# Designing a minibinder around a tyrosine of a LytTR family regulator

A tyrosine on a β-strand, bringing a broad aromatic ring next to the nonpolar side chains of a helix, is the most distinctive residue of this site. The target is a LytTR family transcriptional regulator from Eisenbergiella, possibly just one domain of it, and the binder is a helical minibinder of 68 residues. All structures and binding changes described here come from computation, and none was measured in the laboratory.

Target sequence: MKVRIERIGAGQKEEALLRLAKEDGSTEKLRTYIETDSWKKVSILCKKEEKLHRIDSDTVFYVESVREIQSIHTADEVYETRERLYVLEKLLPASFIRISRSVILNLDKVRLYRPILNGLMEAGLENGESVYISRKYLKEVRDRILEEAK

Starting design: MSAAERFRRLKPREQNMVVLRLVRELRERKQAGREGRRSRRIRAEVAAFLRINGWTDRQVEQFLDFFL

This is the structural model for those sequences.
Amino acid sequence: MKVRIERIGAGQKEEALLRLAKEDGSTEKLRTYIETDSWKKVSILCKKEEKLHRIDSDTVFYVESVREIQSIHTADEVYETRERLYVLEKLLPASFIRISRSVILNLDKVRLYRPILNGLMEAGLENGESVYISRKYLKEVRDRILEEAK
Amino acid sequence: MSAAERFRRLKPREQNMVVLRLVRELRERKQAGREGRRSRRIRAEVAAFLRINGWTDRQVEQFLDFFL
């Protein structure tokens, strides 16, 4: 199936048109997936205190890898996952971006950006935590931050 | 109410968004080769908003250098 994406102006309603030769259970699932904006959210299976949790990506502030342990940080809880950062980058929604070798940040949780010493950029999060954007990741991160400002 | 007063009353996230939208316009103009009087006005406006929150000229310059 070919897909066409068109950018629309501010204030216009987003819509989807499916041109299908047949309608069946599979196309109904696709319609529902689009209507509920399910493509914008992901659930992650994580562990905390030896118990499994399924958490929604829209509650995640950032993911950090330290000594091969991936920690998923929400507003006030920390969970663990065995998924490597490069896998998580592909699975997580577009608001998530790699900002350093060890951190994936959810741009939707940032309340401010502030320069600090040595040319680093601090991303201050809505829960009061901070993460730091390395210059090595500058180009992609900069472009993504400005695109999200629309 | 002045633009500065309106900016001060915004929550930090809202202030961030106002600033980033202006920076986005600056970057688009730079990429189009349009760095004249309007770009200088927008740059001055960004600097003025950041200074409301106590940023030094050096911090403003570092911020713009990061994004532009």
């Amino acid at each position: 199936m070919k897909v066409r994406i068109e950018r629309i102006g501010a204030g216009q309603k987003e819509e989807a048109l499916l041109r299908l030769a047949k309608e069946d259970g599979s196309t109904e699932k696709l319609r529902t997936y689009i209507e509920t904006d399910s493509w914008k959210k992901v659930s992650i299976l994580c562990k905390k205190e030896e118990k499994l949790h399924r958490i929604d990506s829209d509650t995640v502030f950032y993911v950090e890898s330290v000594r091969e342990i991936q920690s998923i940080h929400t507003a006030d809880e920390v969970y663990e996952t065995r998924e490597r950062l490069y896998v998580l980058e592909k699975l997580l929604p577009a608001s998530f971006i790699r900002i350093s070798r060890s951190v994936i940040l959810n741009l939707d949780k940032v309340r401010l950006y502030r320069p600090i010493l040595n040319g680093l950029m601090e991303a201050g999060l809505e829960n009061g935590e901070s993460v730091y954007i390395s210059r090595k990741y500058l180009k992609e991160v900069r472009d993504r931050i400005l695109e999200e400002a629309k | 109410m002045s633009a500065a007063e309106r900016f001060r009353r915004l929550k930090p996230r809202e202030q961030n968004m106002v600033v980033l939208r202006l920076v986005r316009e600056l970057r688009e103009r730079k990429q189009a080769g349009r760095e004249g009087r309007r770009s200088r006005r927008i740059r001055a406006e960004v600097a003025a908003f950041l200074r409301i929150n106590g940023w030094t000229d050096r911090q403003v310059e570092q911020f713009l250098d990061f994004f532009l």

The tyrosine is Y113. Residues numbered above 100 belong to the target, and all others named here belong to the binder. Each trial is compared with the parent sequence, the best design up to that point.

## Between Y113 and the target's last helix

Trial 1 makes the substitution F67N in binder helix 4, where the phenylalanine lies against Y113, R142, I145 and L146. The variant is predicted to bind far worse and has no reliable pose. A small polar amide probably cannot replace a ring that bridges strand and helix.

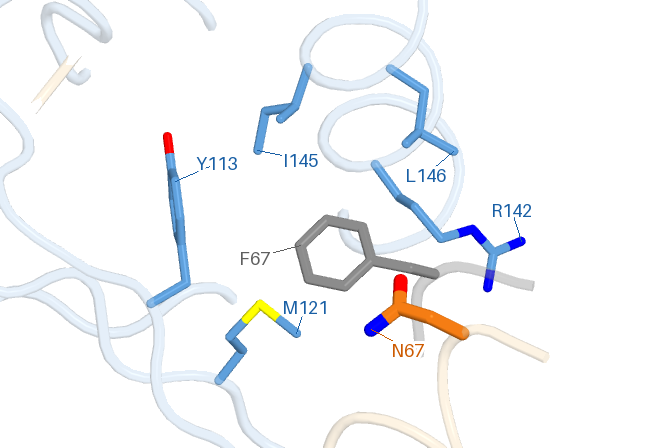
F67N near Y113, R142, I145 and L146, with the old side chain in gray, the new one in orange and target residues in blue. Throughout, dashed lines are the polar contacts of just the one model drawn; the description keeps to bonds found in a majority of the models.

Trial 2 introduces L20W in helix 2, at a leucine touching Y113 and I145. This is predicted to impair binding severely, and the binder cannot be placed with confidence. Tryptophan is also hydrophobic, so its bulk is the likelier problem.

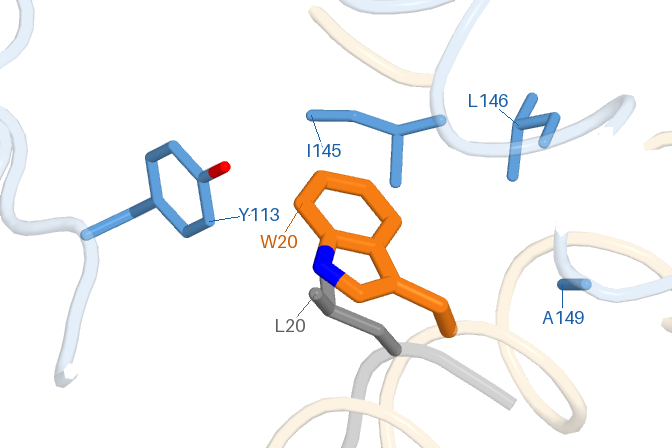
L20W beside Y113, I145, L146 and A149.

## Helix 2 and its surroundings

Trial 3 combines N16W+F67Q. N16 rests on the strand at R111, L112 and Y113, while F67 spans Y113 and the target helix. The pair is predicted to bind much worse, without a dependable pose. Losing the ring at 67 could suffice, as trial 1 suggests, so W16 cannot be judged separately.

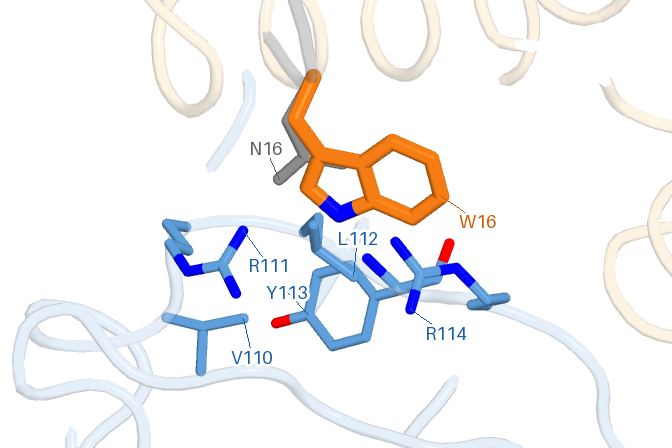
N16W laid onto the parent's pose near V110, R111, L112 and Y113.

In trial 4, R21L+R24F replaces arginines at the target's C-terminal end. R21 touches A149 and hydrogen-bonds to its backbone, and R24 lies along L146 and K150. Predicted binding is far worse, and the pose is uncertain. The exposed end of a helix may suit flexible hydrogen-bond donors better than nonpolar groups, though neither substitution is tested alone.

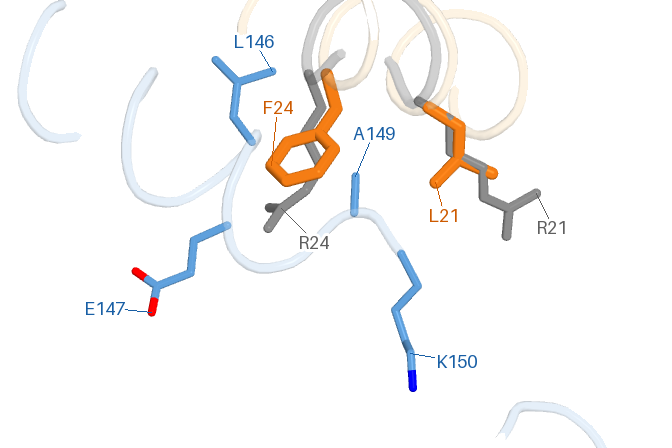
R21L+R24F near L146, E147, A149 and K150.

Trial 5 makes P12K, at a proline that only grazes R111. Binding is predicted to stay about the same. The lysine makes fuller contact with R111, perhaps offset by their like charges, and the substitution is not kept.

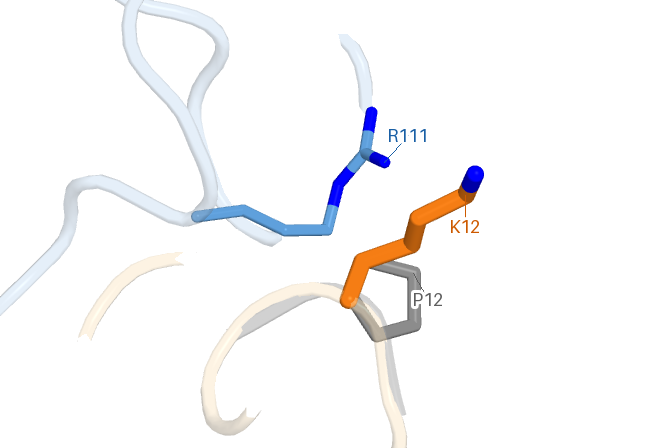
P12K next to R111.

Trial 6 tests N16L, again at the asparagine against R111, L112 and Y113. This variant is predicted to bind better and becomes the parent sequence. Leucine keeps those neighbours and reaches V110, while R13 gains a hydrogen bond to the L107 backbone. A medium-sized nonpolar side chain probably covers this surface without the cost of burying an amide.

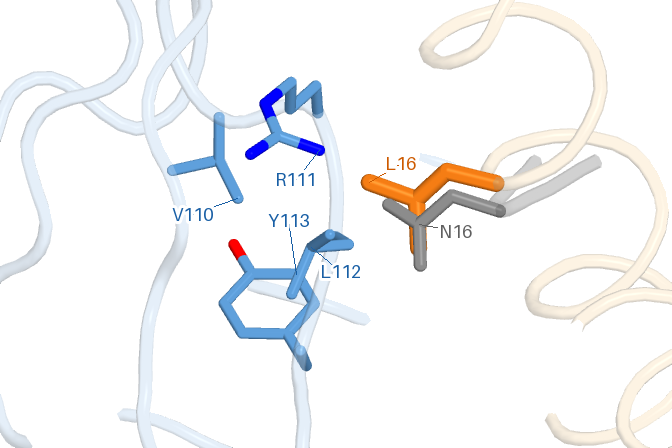
N16L against V110, R111, L112 and Y113.

## The strand and its flanks

Trial 7 pairs L22A+F63W. L22 has no lasting target contact, and F63 sits against P115. Together they are predicted to impair binding, even though W63 keeps P115 and hydrogen-bonds to the Y113 backbone. The contacts do not explain the loss, which might reflect poorer support within the binder from A22.

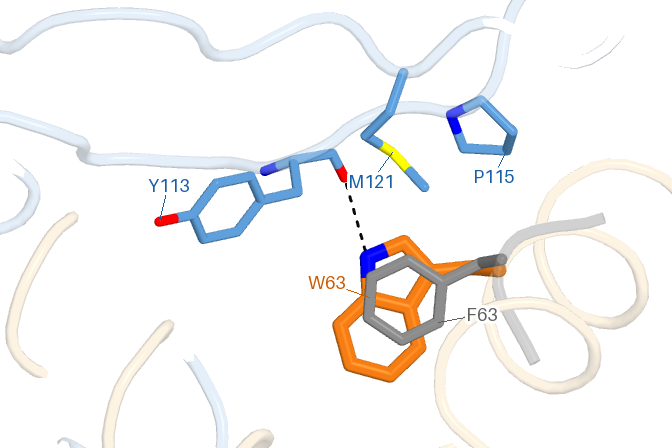
F63W near Y113, P115 and M121.

Trial 8 applies R13M+L20V. R13 touches D108 and hydrogen-bonds to the backbones of L107 and V110, while L20 meets I145 and A149. The result is predicted to bind far worse. M13 lies against R111 and E126 without those bonds. V20 keeps its partners, but V23 loses L146 and F67 loses Y113. Both the missing hydrogen bonds and the shorter side chain at 20 may contribute.

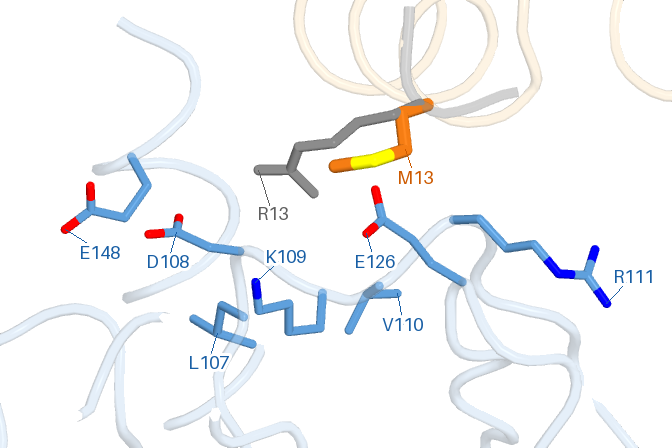
R13M near L107, D108, V110, R111 and E126.

In trial 9, R40E+W55M changes a helix 3 arginine with no steady target contact and a loop tryptophan covering Y113, R114 and P115. The pair is predicted to improve binding and is carried forward. E40 stays off the target. M55 retains R114 and P115, and Q59 now touches P115 and hydrogen-bonds to its backbone. The slimmer methionine may let helix 4 settle closer, although the charge reversal could also matter.

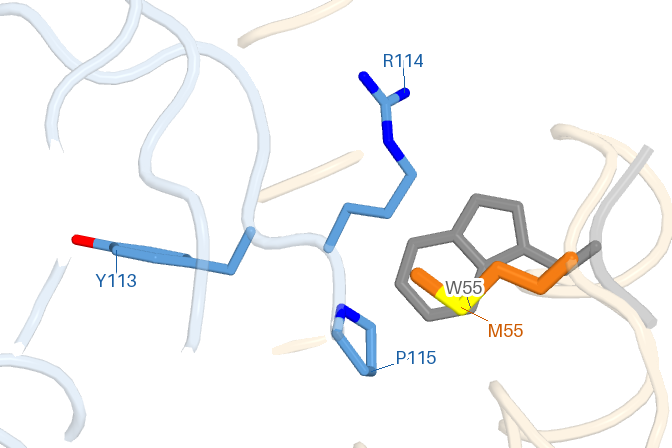
W55M beside Y113, R114 and P115.

## The central face and helix 3 behind it

Trial 10 brings together L16I+L20Y+V23Y+F66Q. L16 covers V110 through Y113, L20 meets I145 and A149, V23 touches L146, and F66 contacts M121, I133, L138 and R142. This design is predicted to bind far worse and lacks a credible pose. Crowding by the tyrosines and a polar group at 66 are plausible causes, but cannot be separated from each other or from I16.

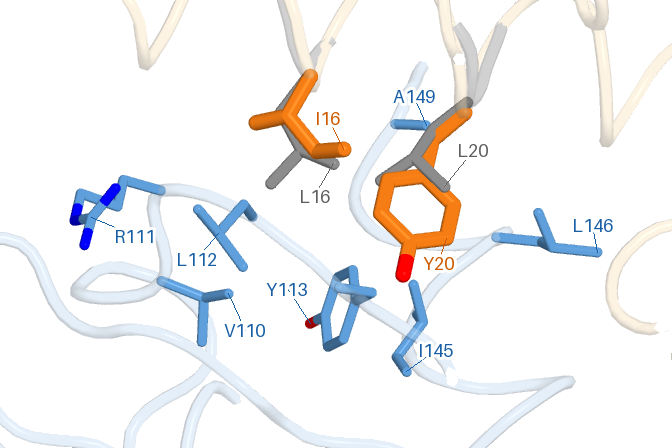
L16I+L20Y laid onto the parent's pose near V110, Y113, I145 and A149.

Trial 11 makes R38E, at a helix 3 position with no steady target contact. Predicted binding is essentially unchanged, and the parent sequence stands. The glutamate also stays clear of the target, which probably explains why reversing the charge matters little.

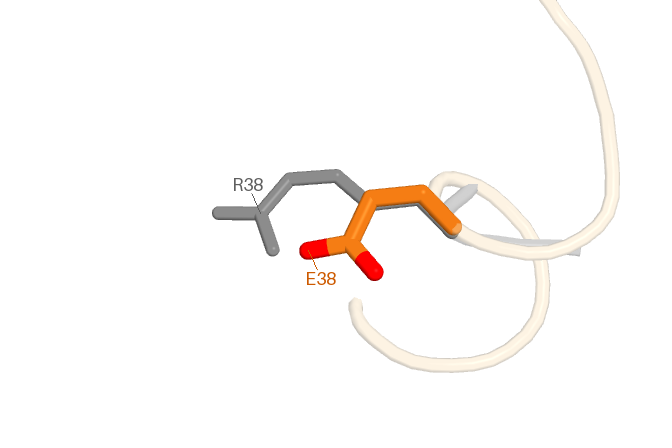
R38E, with no target residue close enough to be drawn.

## Around P115 and across the site

Trial 12 combines E45L+Q62M+F63W+L64F. E45 and L64 make no steady target contact, Q62 touches P115, and F63 touches Y113 and P115. The combination is predicted to bind better and becomes the parent sequence. M62 and W63 both meet P115, W63 hydrogen-bonds to the Y113 backbone, and L45 and F64 remain off the target. Helix 2 gains contacts with E126 and A149, while L16 loses L112, V23 loses L146 and R27 loses R142. Nonpolar cover for the proline and a donor for the strand make chemical sense, but W63 also appeared in trial 7, so its value may depend on its companions.

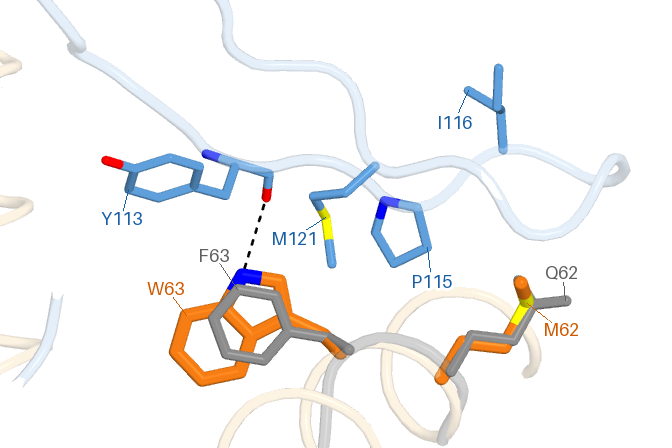
Q62M+F63W near Y113, P115, I116 and M121.

Trial 13 tests L16N+R41E+F49M+W63F. L16 touches V110, R111 and Y113, R41 is off the target, F49 meets L112, and W63 touches P115 and bonds to the Y113 backbone. Binding is predicted to be much worse. N16 hydrogen-bonds to the V110 backbone, but R13 loses its bonds to L107 and V110. M49 leaves L112, F63 cannot donate a hydrogen bond, and E41 makes no steady contact. Reversing the favorable substitution of trial 6 probably accounts for part of the loss.

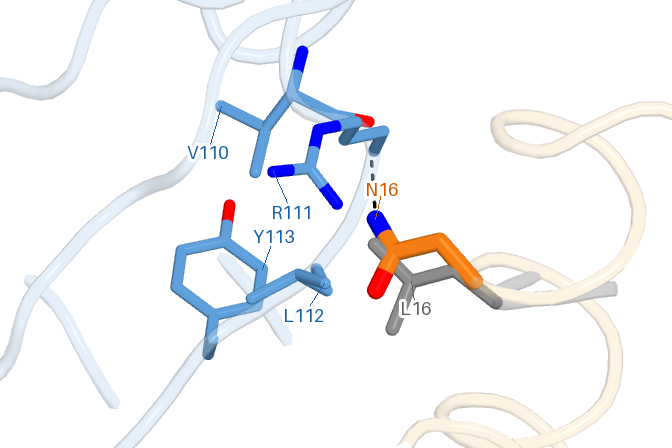
L16N against V110, R111, L112 and Y113.

Trial 14 introduces M55L+Q59N+M62S+F67Y. M55 covers L112, R114 and P115, Q59 bonds to the P115 backbone, M62 touches that proline, and F67 bridges Y113 and the target helix. The set is predicted to impair binding severely, leaving no trustworthy pose. Shorter side chains may fall short of P115, and a hydroxyl at 67 may fit poorly among nonpolar neighbours.

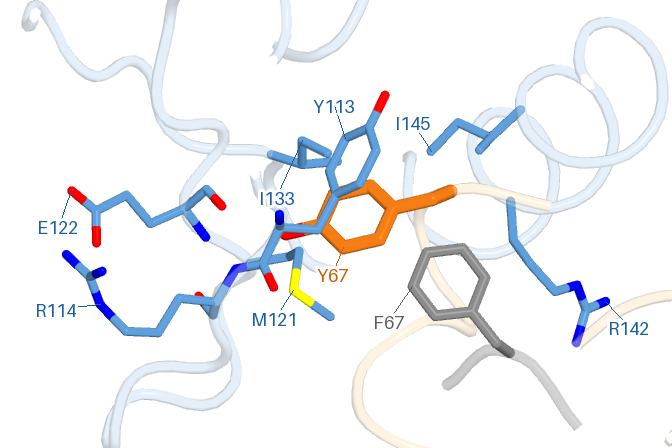
F67Y laid onto the parent's pose near Y113, M121, R142 and I145.

Trial 15 makes L20V+M55L+M62S+F67Y, changing the leucine against I145 and A149, both methionines at P115, and the ring between Y113 and the target helix. This variant too is predicted to bind far worse. V20 adds L146 and S62 still touches P115, but L55 keeps only R114, Y67 loses Y113, and R13 loses its bond to the D108 backbone. Thinner coverage of the strand is a likely cause, though no one substitution can be blamed.

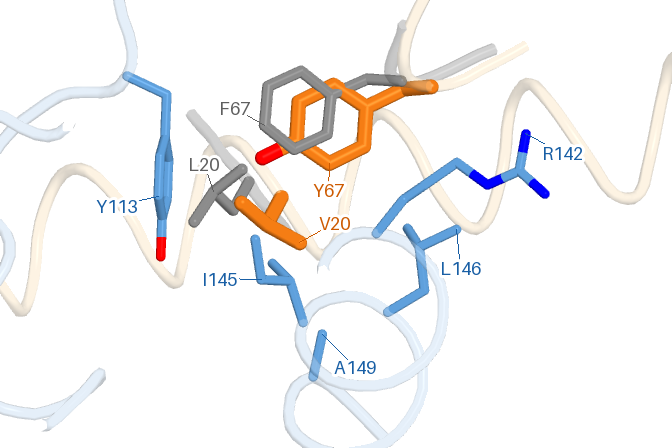
L20V+F67Y near Y113, R142, I145, L146 and A149.

Trial 16 applies L16N+N53Q+M62Q+W63Y. L16 lies on V110, R111 and Y113, N53 touches L112, and M62 and W63 meet P115, with W63 also bonded to the Y113 backbone. The design is predicted to bind worse. N16 trades V110 for L112, Q53 only brushes R114, and Q62 keeps P115. Y63 touches Y113 and P115 without the hydrogen bond. R13 loses its L107 bond and moves its salt bridge from D108 to E126. As in trial 13, losing L16 and W63 together may loosen the hold on the strand.

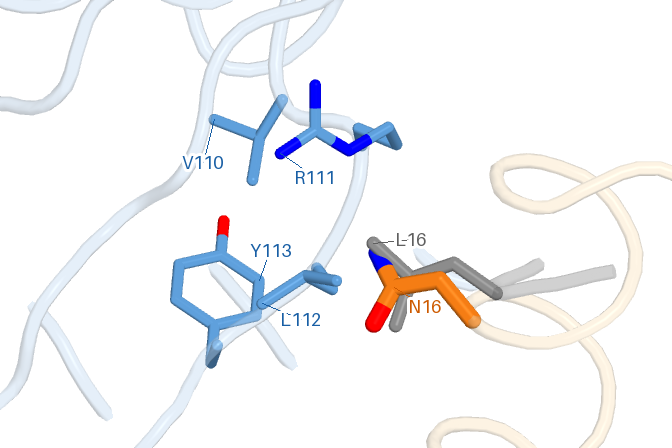
L16N beside V110, R111, L112 and Y113.

## The whole interface

The best design is that of trial 12, carrying N16L+R40E+E45L+W55M+Q62M+F63W+L64F. It is predicted to bind far better than the starting design, and its interface is modelled with confidence.

Final design: MSAAERFRRLKPREQLMVVLRLVRELRERKQAGREGRRSERIRALVAAFLRINGMTDRQVEMWFDFFL

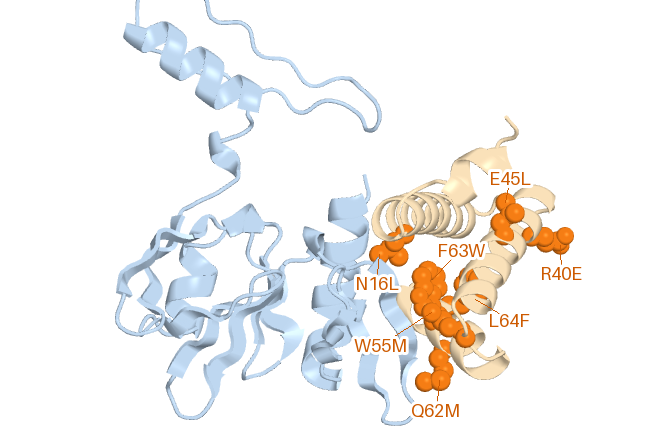
The final complex, with the target in pale blue, the binder in pale orange and side chains that differ from the start as orange spheres.

The predictions favor a closely fitted nonpolar centre: leucine at 16 against V110 and Y113, leucine at 20 against I145 and A149, and phenylalanine at 67 between Y113 and the target helix. These positions have the clearest support, from single substitutions. Combined substitutions suggest keeping phenylalanine at 66 against M121 and L138, and surrounding P115 with methionines at 55 and 62 and tryptophan at 63.

Around this centre, the favored design offers hydrogen-bond donors to the target's backbone, with R13 at L107, D108 and V110, R24 at L146, Q59 at P115 and W63 at Y113. The predictions argue against a small polar residue at 67, a bulky ring at 20 and, less directly, replacing the flanking arginines with nonpolar residues. The charge changes tested alone, at peripheral positions 12 and 38, make little predicted difference.